Scientist: How does a binder grip helices that mix greasy leucines and alanines with charged and polar side chains? That is the problem posed by this site on a phage integrase family site-specific recombinase from Dehalococcoides.

The target is MSYRLSTQKSHDCSNIASYLLTAENNLEKSLASFLLVCKVGQLSPATIHNYSYMVGKFIAFCSRNGVIKPPQITQLVVCLFIQELQETNSAQSVLDYFKQVRRFINWLIENDQITTYPLKNIRLPKVPRKIIQPFNKEQC

The starting nanobody, numbered sequentially rather than by an antibody scheme, is EVQLVESGGGLVQAGGSLRLSCVASGIILSSYNTAWYRQPPGNERDWVATIHLIVTIDADSVKGRFTVSRDNAKNTLYLQMNSLEPEDTATYYCWDQGYSIWGQGTLVTVSS

Here is the predicted structure of the unmutated complex.
Amino acid sequence: MSYRLSTQKSHDCSNIASYLLTAENNLEKSLASFLLVCKVGQLSPATIHNYSYMVGKFIAFCSRNGVIKPPQITQLVVCLFIQELQETNSAQSVLDYFKQVRRFINWLIENDQITTYPLKNIRLPKVPRKIIQPFNKEQC
Amino acid sequence: EVQLVESGGGLVQAGGSLRLSCVASGIILSSYNTAWYRQPPGNERDWVATIHLIVTIDADSVKGRFTVSRDNAKNTLYLQMNSLEPEDTATYYCWDQGYSIWGQGTLVTVSS
Repeated sequence: MSYRLSTQKSHDCSNIASYLLTAENNLEKSLASFLLVCKVGQLSPATIHNYSYMVGKFIAFCSRNGVIKPPQITQLVVCLFIQELQETNSAQSVLDYFKQVRRFINWLIENDQITTYPLKNIRLPKVPRKIIQPFNKEQC
Repeated sequence: EVQLVESGGGLVQAGGSLRLSCVASGIILSSYNTAWYRQPPGNERDWVATIHLIVTIDADSVKGRFTVSRDNAKNTLYLQMNSLEPEDTATYYCWDQGYSIWGQGTLVTVSS
């Protein structure tokens, strides 16, 4: 590993590290950090865009409901998000959103941004190959 | 009151360059994901590029040719488009995720 490459990467990594160190309990910064980790992990742009779009929609929903820091995410706010999605989305699309949001929340746990798992009592609905059932409030 | 206004579109020859601007009012772009989309004539709207804080993500179809950036002081999103091809002909839209709003669009026509 060359020292010059480390220096250039260190400057870029220093900017990333500085951003991550200041990625306080703000969900927008947490999402940006998550997307950056996905980009470094060489996930496809389409995959990263999908996370950005779907988790970003969740973060925007949270913000409108006064949830701006990771520890404020509750089972209730996730259920309310799912209900809003069900008004305009197919059951498969709702499931896709939930899976993306779950991946982000798992990442928050893995990175010590939250200590309580807010999805503990939320069961993922089973989607048969041909029949798609919406996520309903009895499962919350 | 909350608006996104695109500008900078026009007619350009293949191989040329354009810079699109999207000026936001009523929101602060640095607080939300913002993106460029395009709708080619007679086709569906396609994602082009996204910026979230310091992270940028570009669609494969424009990778290496287009650059998204943001000027926070001017509350403006940019799309620098280089090496334009006729297939880039589309109406280009700015989109803000926080308010789920679109701009009116700016037409880019690339002639051969």

Colleague: The structures and outcomes here all come from computation, not measurement.

Scientist: Each trial changes the best design so far. What does Ser31Arg do in CDR1?

Colleague: Predicted binding is essentially unchanged, so serine stays. Both side chains only graze target Glu28, and arginine forms no salt bridge with it.

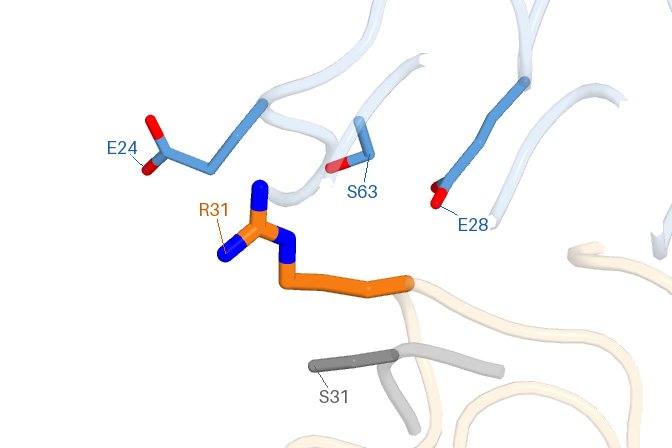
Ser31Arg near target Glu24, Glu28 and Ser63, with the old side chain gray, the new one orange and target residues blue. These views use one predicted model apiece and draw its polar contacts as dashes; the text counts only contacts that most of the models share.

Scientist: And Thr56Gln, in CDR2?

Colleague: It is predicted to impair binding. Threonine's backbone hydrogen-bonds to target Lys39, while the glutamine variant cannot be placed reliably. Glutamine has the same backbone, so that contact alone doesn't explain the loss.

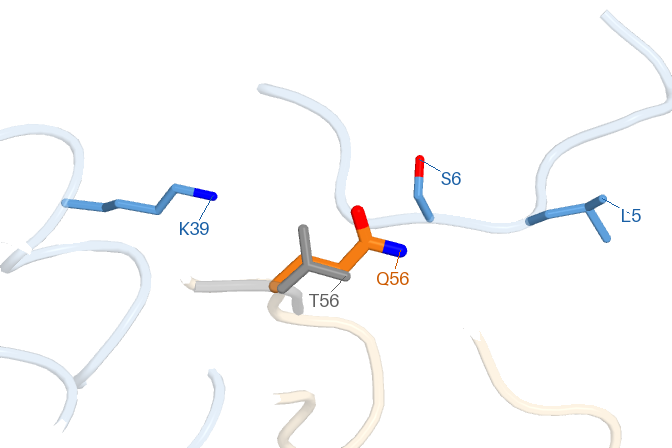
Thr56Gln with target Leu5, Ser6 and Lys39.

Scientist: What about Leu53Val, in the same loop?

Colleague: It underperforms in silico. Leucine rests against target Tyr19, Glu28, Lys29 and Ala32. Valine may be too short to span them, though its variant yields no trustworthy pose to check.

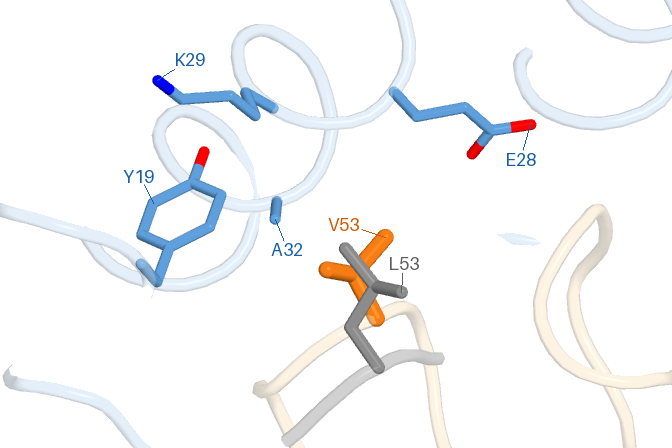
Leu53Val with target Tyr19, Glu28, Lys29 and Ala32.

Scientist: How does Asn33Thr fare in CDR1?

Colleague: Predicted affinity is higher, and it is carried forward. Asparagine hydrogen-bonds to the side chain and backbone of target Ser52, whereas threonine only brushes Ser52 and Leu31. Binder His52 gains a hydrogen bond to target Glu28, while binder Leu53 and Ile54 leave target Tyr19. Perhaps the smaller residue lets the loops settle differently.

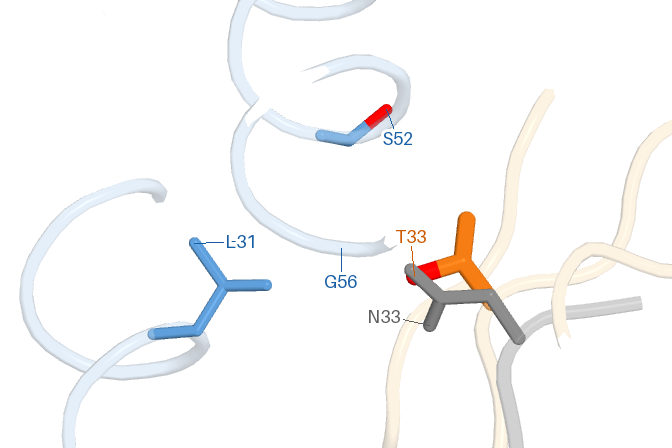
Asn33Thr with target Leu31, Ser52 and Gly56.

Scientist: What happens with His52Val in CDR2?

Colleague: The prediction hardly moves, and histidine stays. Valine gives up the hydrogen bonds and packing with target Glu28 but still lies against target Leu31, Ala32 and Leu35. That suggests the nonpolar contact matters more.

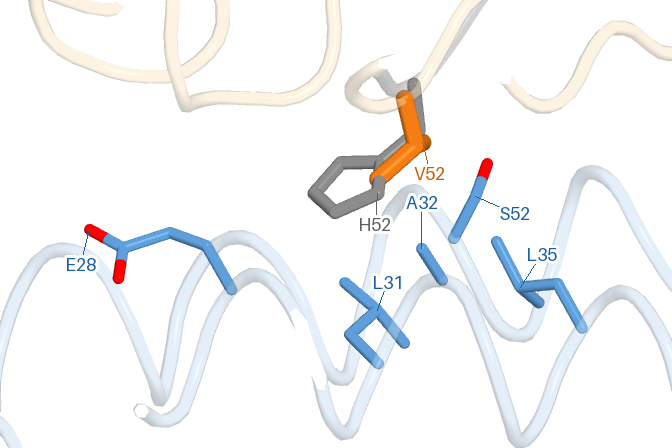
His52Val with target Glu28, Leu31, Ala32, Leu35 and Ser52.

Scientist: And Thr50Asn, also in CDR2?

Colleague: Predicted binding is much weaker. Threonine hydrogen-bonds to target His49, but asparagine bonds to target Ser52 instead. The bonds from binder Tyr37 to target His49 and binder His52 to the target Glu28 side chain also go. A polar group alone seems insufficient here.

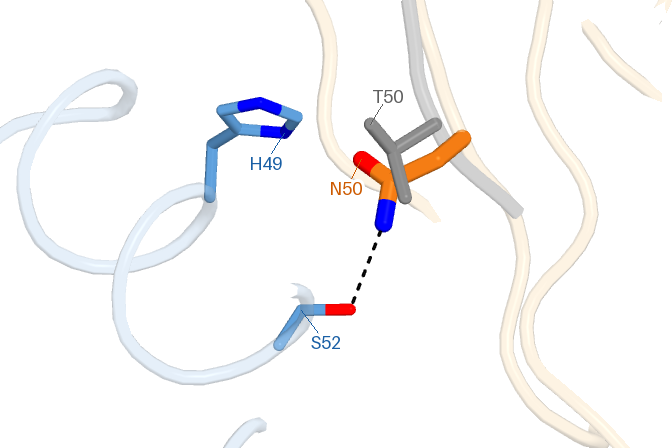
Thr50Asn with target His49 and Ser52.

Scientist: What does Thr50Tyr do there?

Colleague: It comes out far behind in the prediction, with no dependable binding geometry. Tyrosine keeps a hydroxyl, but on a large ring that probably cannot fit where threonine meets target His49.

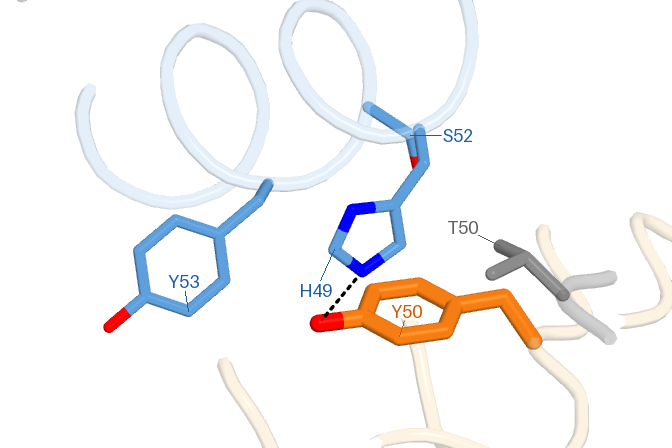
Thr50Tyr with target His49, Ser52 and Tyr53.

Scientist: In CDR3, what about Gln97Asn?

Colleague: It is predicted to improve binding and joins Thr33 in the best design so far. The shorter amide keeps the hydrogen bond to the backbone of target Tyr53, and its packing shifts from target Gly56 and Lys57 to Tyr53 and Lys57. Binder Ser100 gains a hydrogen bond to target Lys57 and binder Thr33 settles against target Ser52, although binder His52 loses some contact with target Glu28. The shorter reach may draw CDR3 closer.

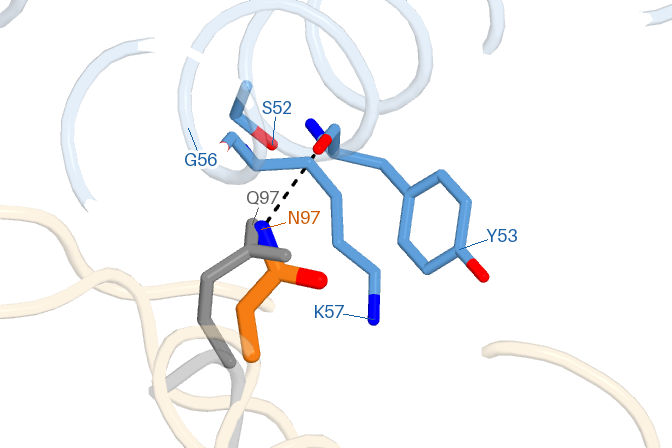
Gln97Asn with target Ser52, Tyr53, Gly56 and Lys57.

Scientist: And Ser100Lys, further along that loop?

Colleague: Predicted affinity is lower, so serine stays. Lysine touches target Lys57, but it trades serine's hydrogen bond for two positive charges close together, which likely repel.

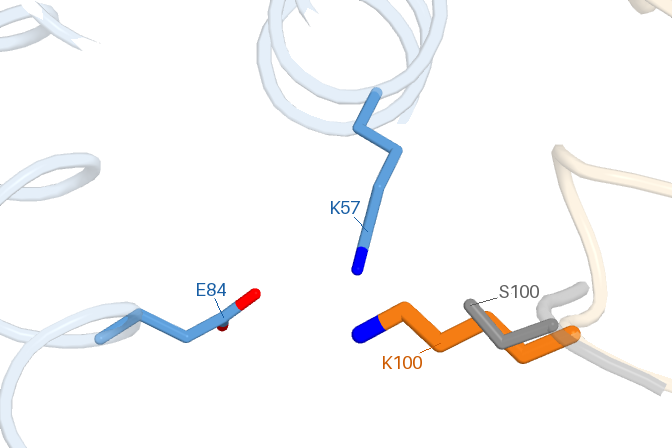
Ser100Lys with target Lys57 and Glu84.

Scientist: What does Ile57Val change in CDR2?

Colleague: It comes out about level in the prediction and isn't kept. Both residues sit against target Pro45 and Ile48, and valine also touches target His49. This patch seems to accept either branched hydrocarbon.

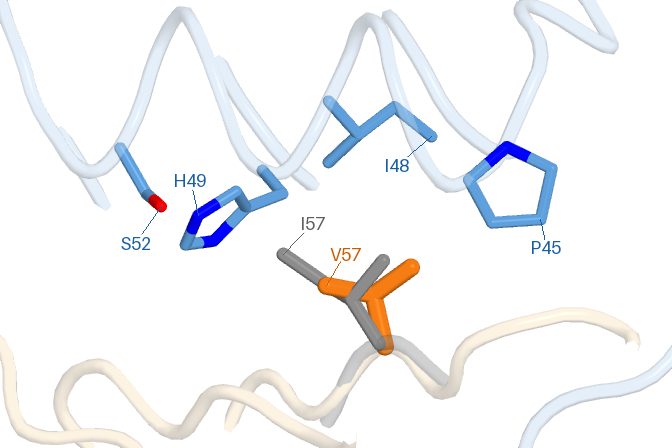
Ile57Val with target Pro45, Ile48, His49 and Ser52.

Scientist: How about Tyr32Gly in CDR1?

Colleague: It outperforms in silico and is carried forward. Tyrosine by now leans on target Ala60, while glycine merely skims target Glu28. Binder His52 regains its packing and hydrogen bond with target Glu28, and the backbone of binder Asn97 bonds to target Lys57. Losing the ring, or gaining flexibility, may let these neighbours seat better.

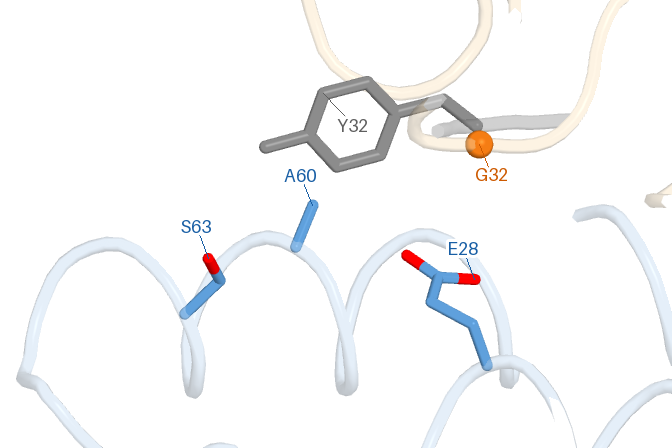
Tyr32Gly with target Glu28, Ala60 and Ser63.

Scientist: What does Thr50Leu do?

Colleague: Predicted affinity falls sharply. Leucine presses against target His49 and Ser52 but cannot make threonine's hydrogen bond, and framework Trp47 of the binder loses its own bond to target His49. Asparagine, tyrosine and leucine are all larger than threonine, so both size and hydroxyl placement may matter.

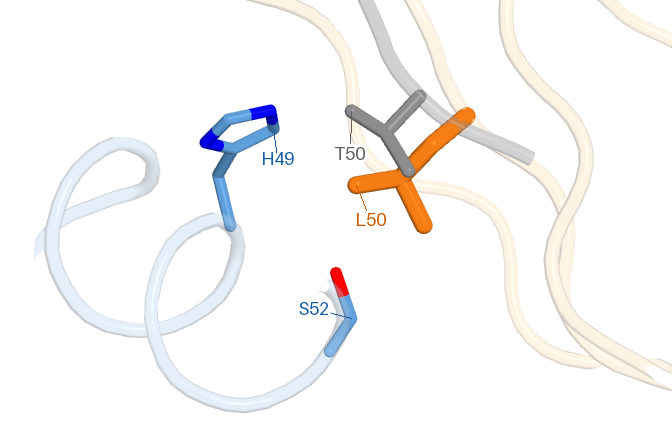
Thr50Leu with target His49 and Ser52.

Scientist: And His52Ala?

Colleague: That substitution is predicted to impair binding. Alanine loses the bonds to target Glu28 and scarcely reaches target Ala32 and Leu35. Valine also lacks those bonds yet held level on an earlier design, so lost bulk is the likelier cause.

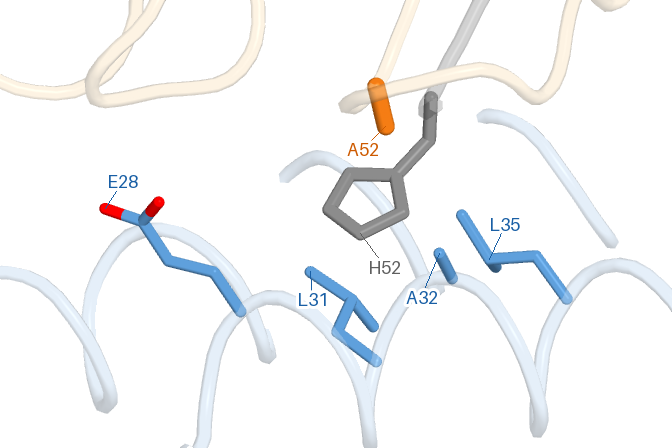
His52Ala with target Glu28, Leu31, Ala32 and Leu35.

Scientist: What about Ile57Val, now with Gly32 present?

Colleague: Again, predicted binding is about the same, and isoleucine stays. Valine keeps target Pro45 and Ile48 and adds His49. Binder Trp47 picks up target Ala46, while binder Leu53 slips off target Glu28.

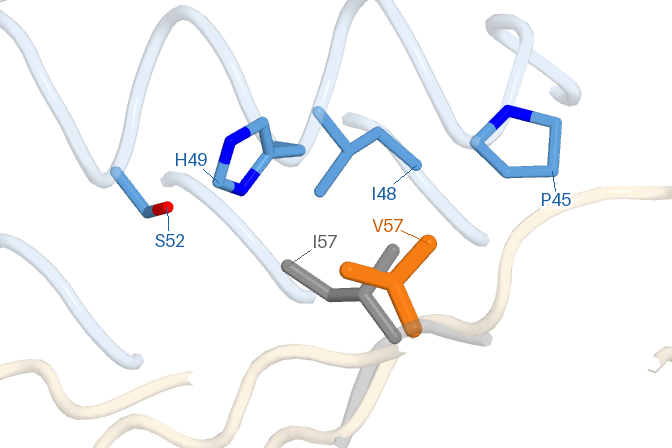
Ile57Val with target Pro45, Ile48, His49 and Ser52.

Scientist: And His52Val on this same design?

Colleague: It makes no real difference in silico, so histidine remains. Valine again loses target Glu28 but covers Leu31, Ala32 and Leu35, which supports the case for bulk. New contacts may also compensate: binder Thr33 bonds to the backbone of target Ser52, and binder Ile54 meets target Tyr19.

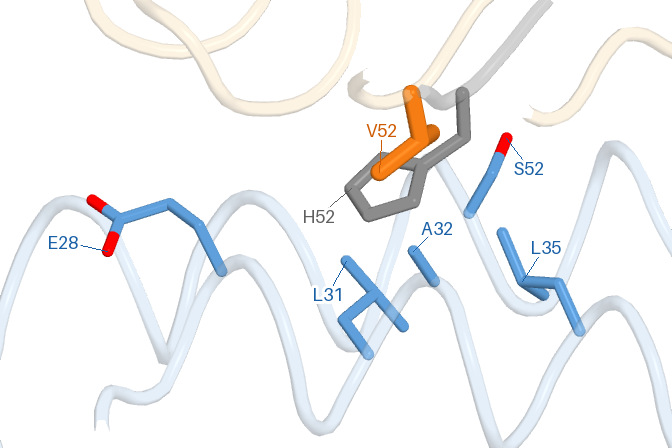
His52Val with target Glu28, Leu31, Ala32, Leu35 and Ser52.

Scientist: Which design is best overall?

Colleague: The one carrying Tyr32Gly, Asn33Thr and Gln97Asn. Its predicted binding is much stronger than the start's, and its interface is modelled with confidence.

Its sequence is EVQLVESGGGLVQAGGSLRLSCVASGIILSSGTTAWYRQPPGNERDWVATIHLIVTIDADSVKGRFTVSRDNAKNTLYLQMNSLEPEDTATYYCWDNGYSIWGQGTLVTVSS

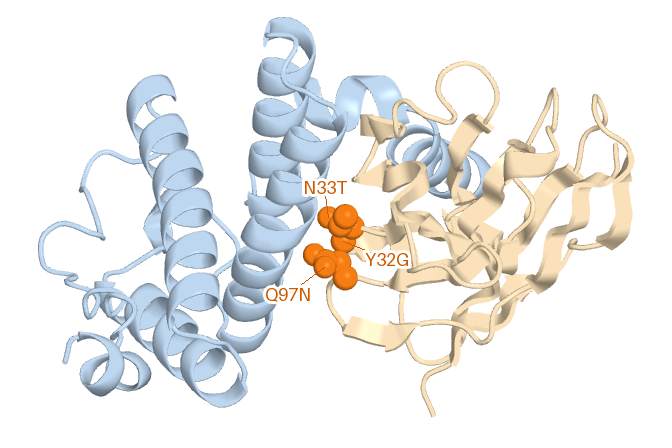
The final complex, with the target pale blue, the binder pale orange and side chains that differ from the start as orange spheres.

Scientist: So what does this target want from a binder?

Colleague: The predictions favor a largely nonpolar CDR2 surface. Binder position 52 needs enough bulk, histidine or valine, to cover target Leu31, Ala32 and Leu35. Leucine suits 53, threonine suits 56, and either isoleucine or valine suits 57, against target Pro45 and Ile48. Binder Ile54, Val55 and Trp95 add packing, though no trial tests them.

Polar contacts appear to need precise placement. Binder Thr50, Tyr37 and Trp47 hydrogen-bond to target His49, while binder Asn97 and Ser100 engage target Tyr53 and Lys57 between them. In CDR1, the predictions prefer compact residues, with glycine at 32 and threonine at 33.

They argue against shrinking binder position 52 to alanine or 53 to valine, lengthening 56 to glutamine, putting positive charge beside target Lys57 and, above all, enlarging binder Thr50.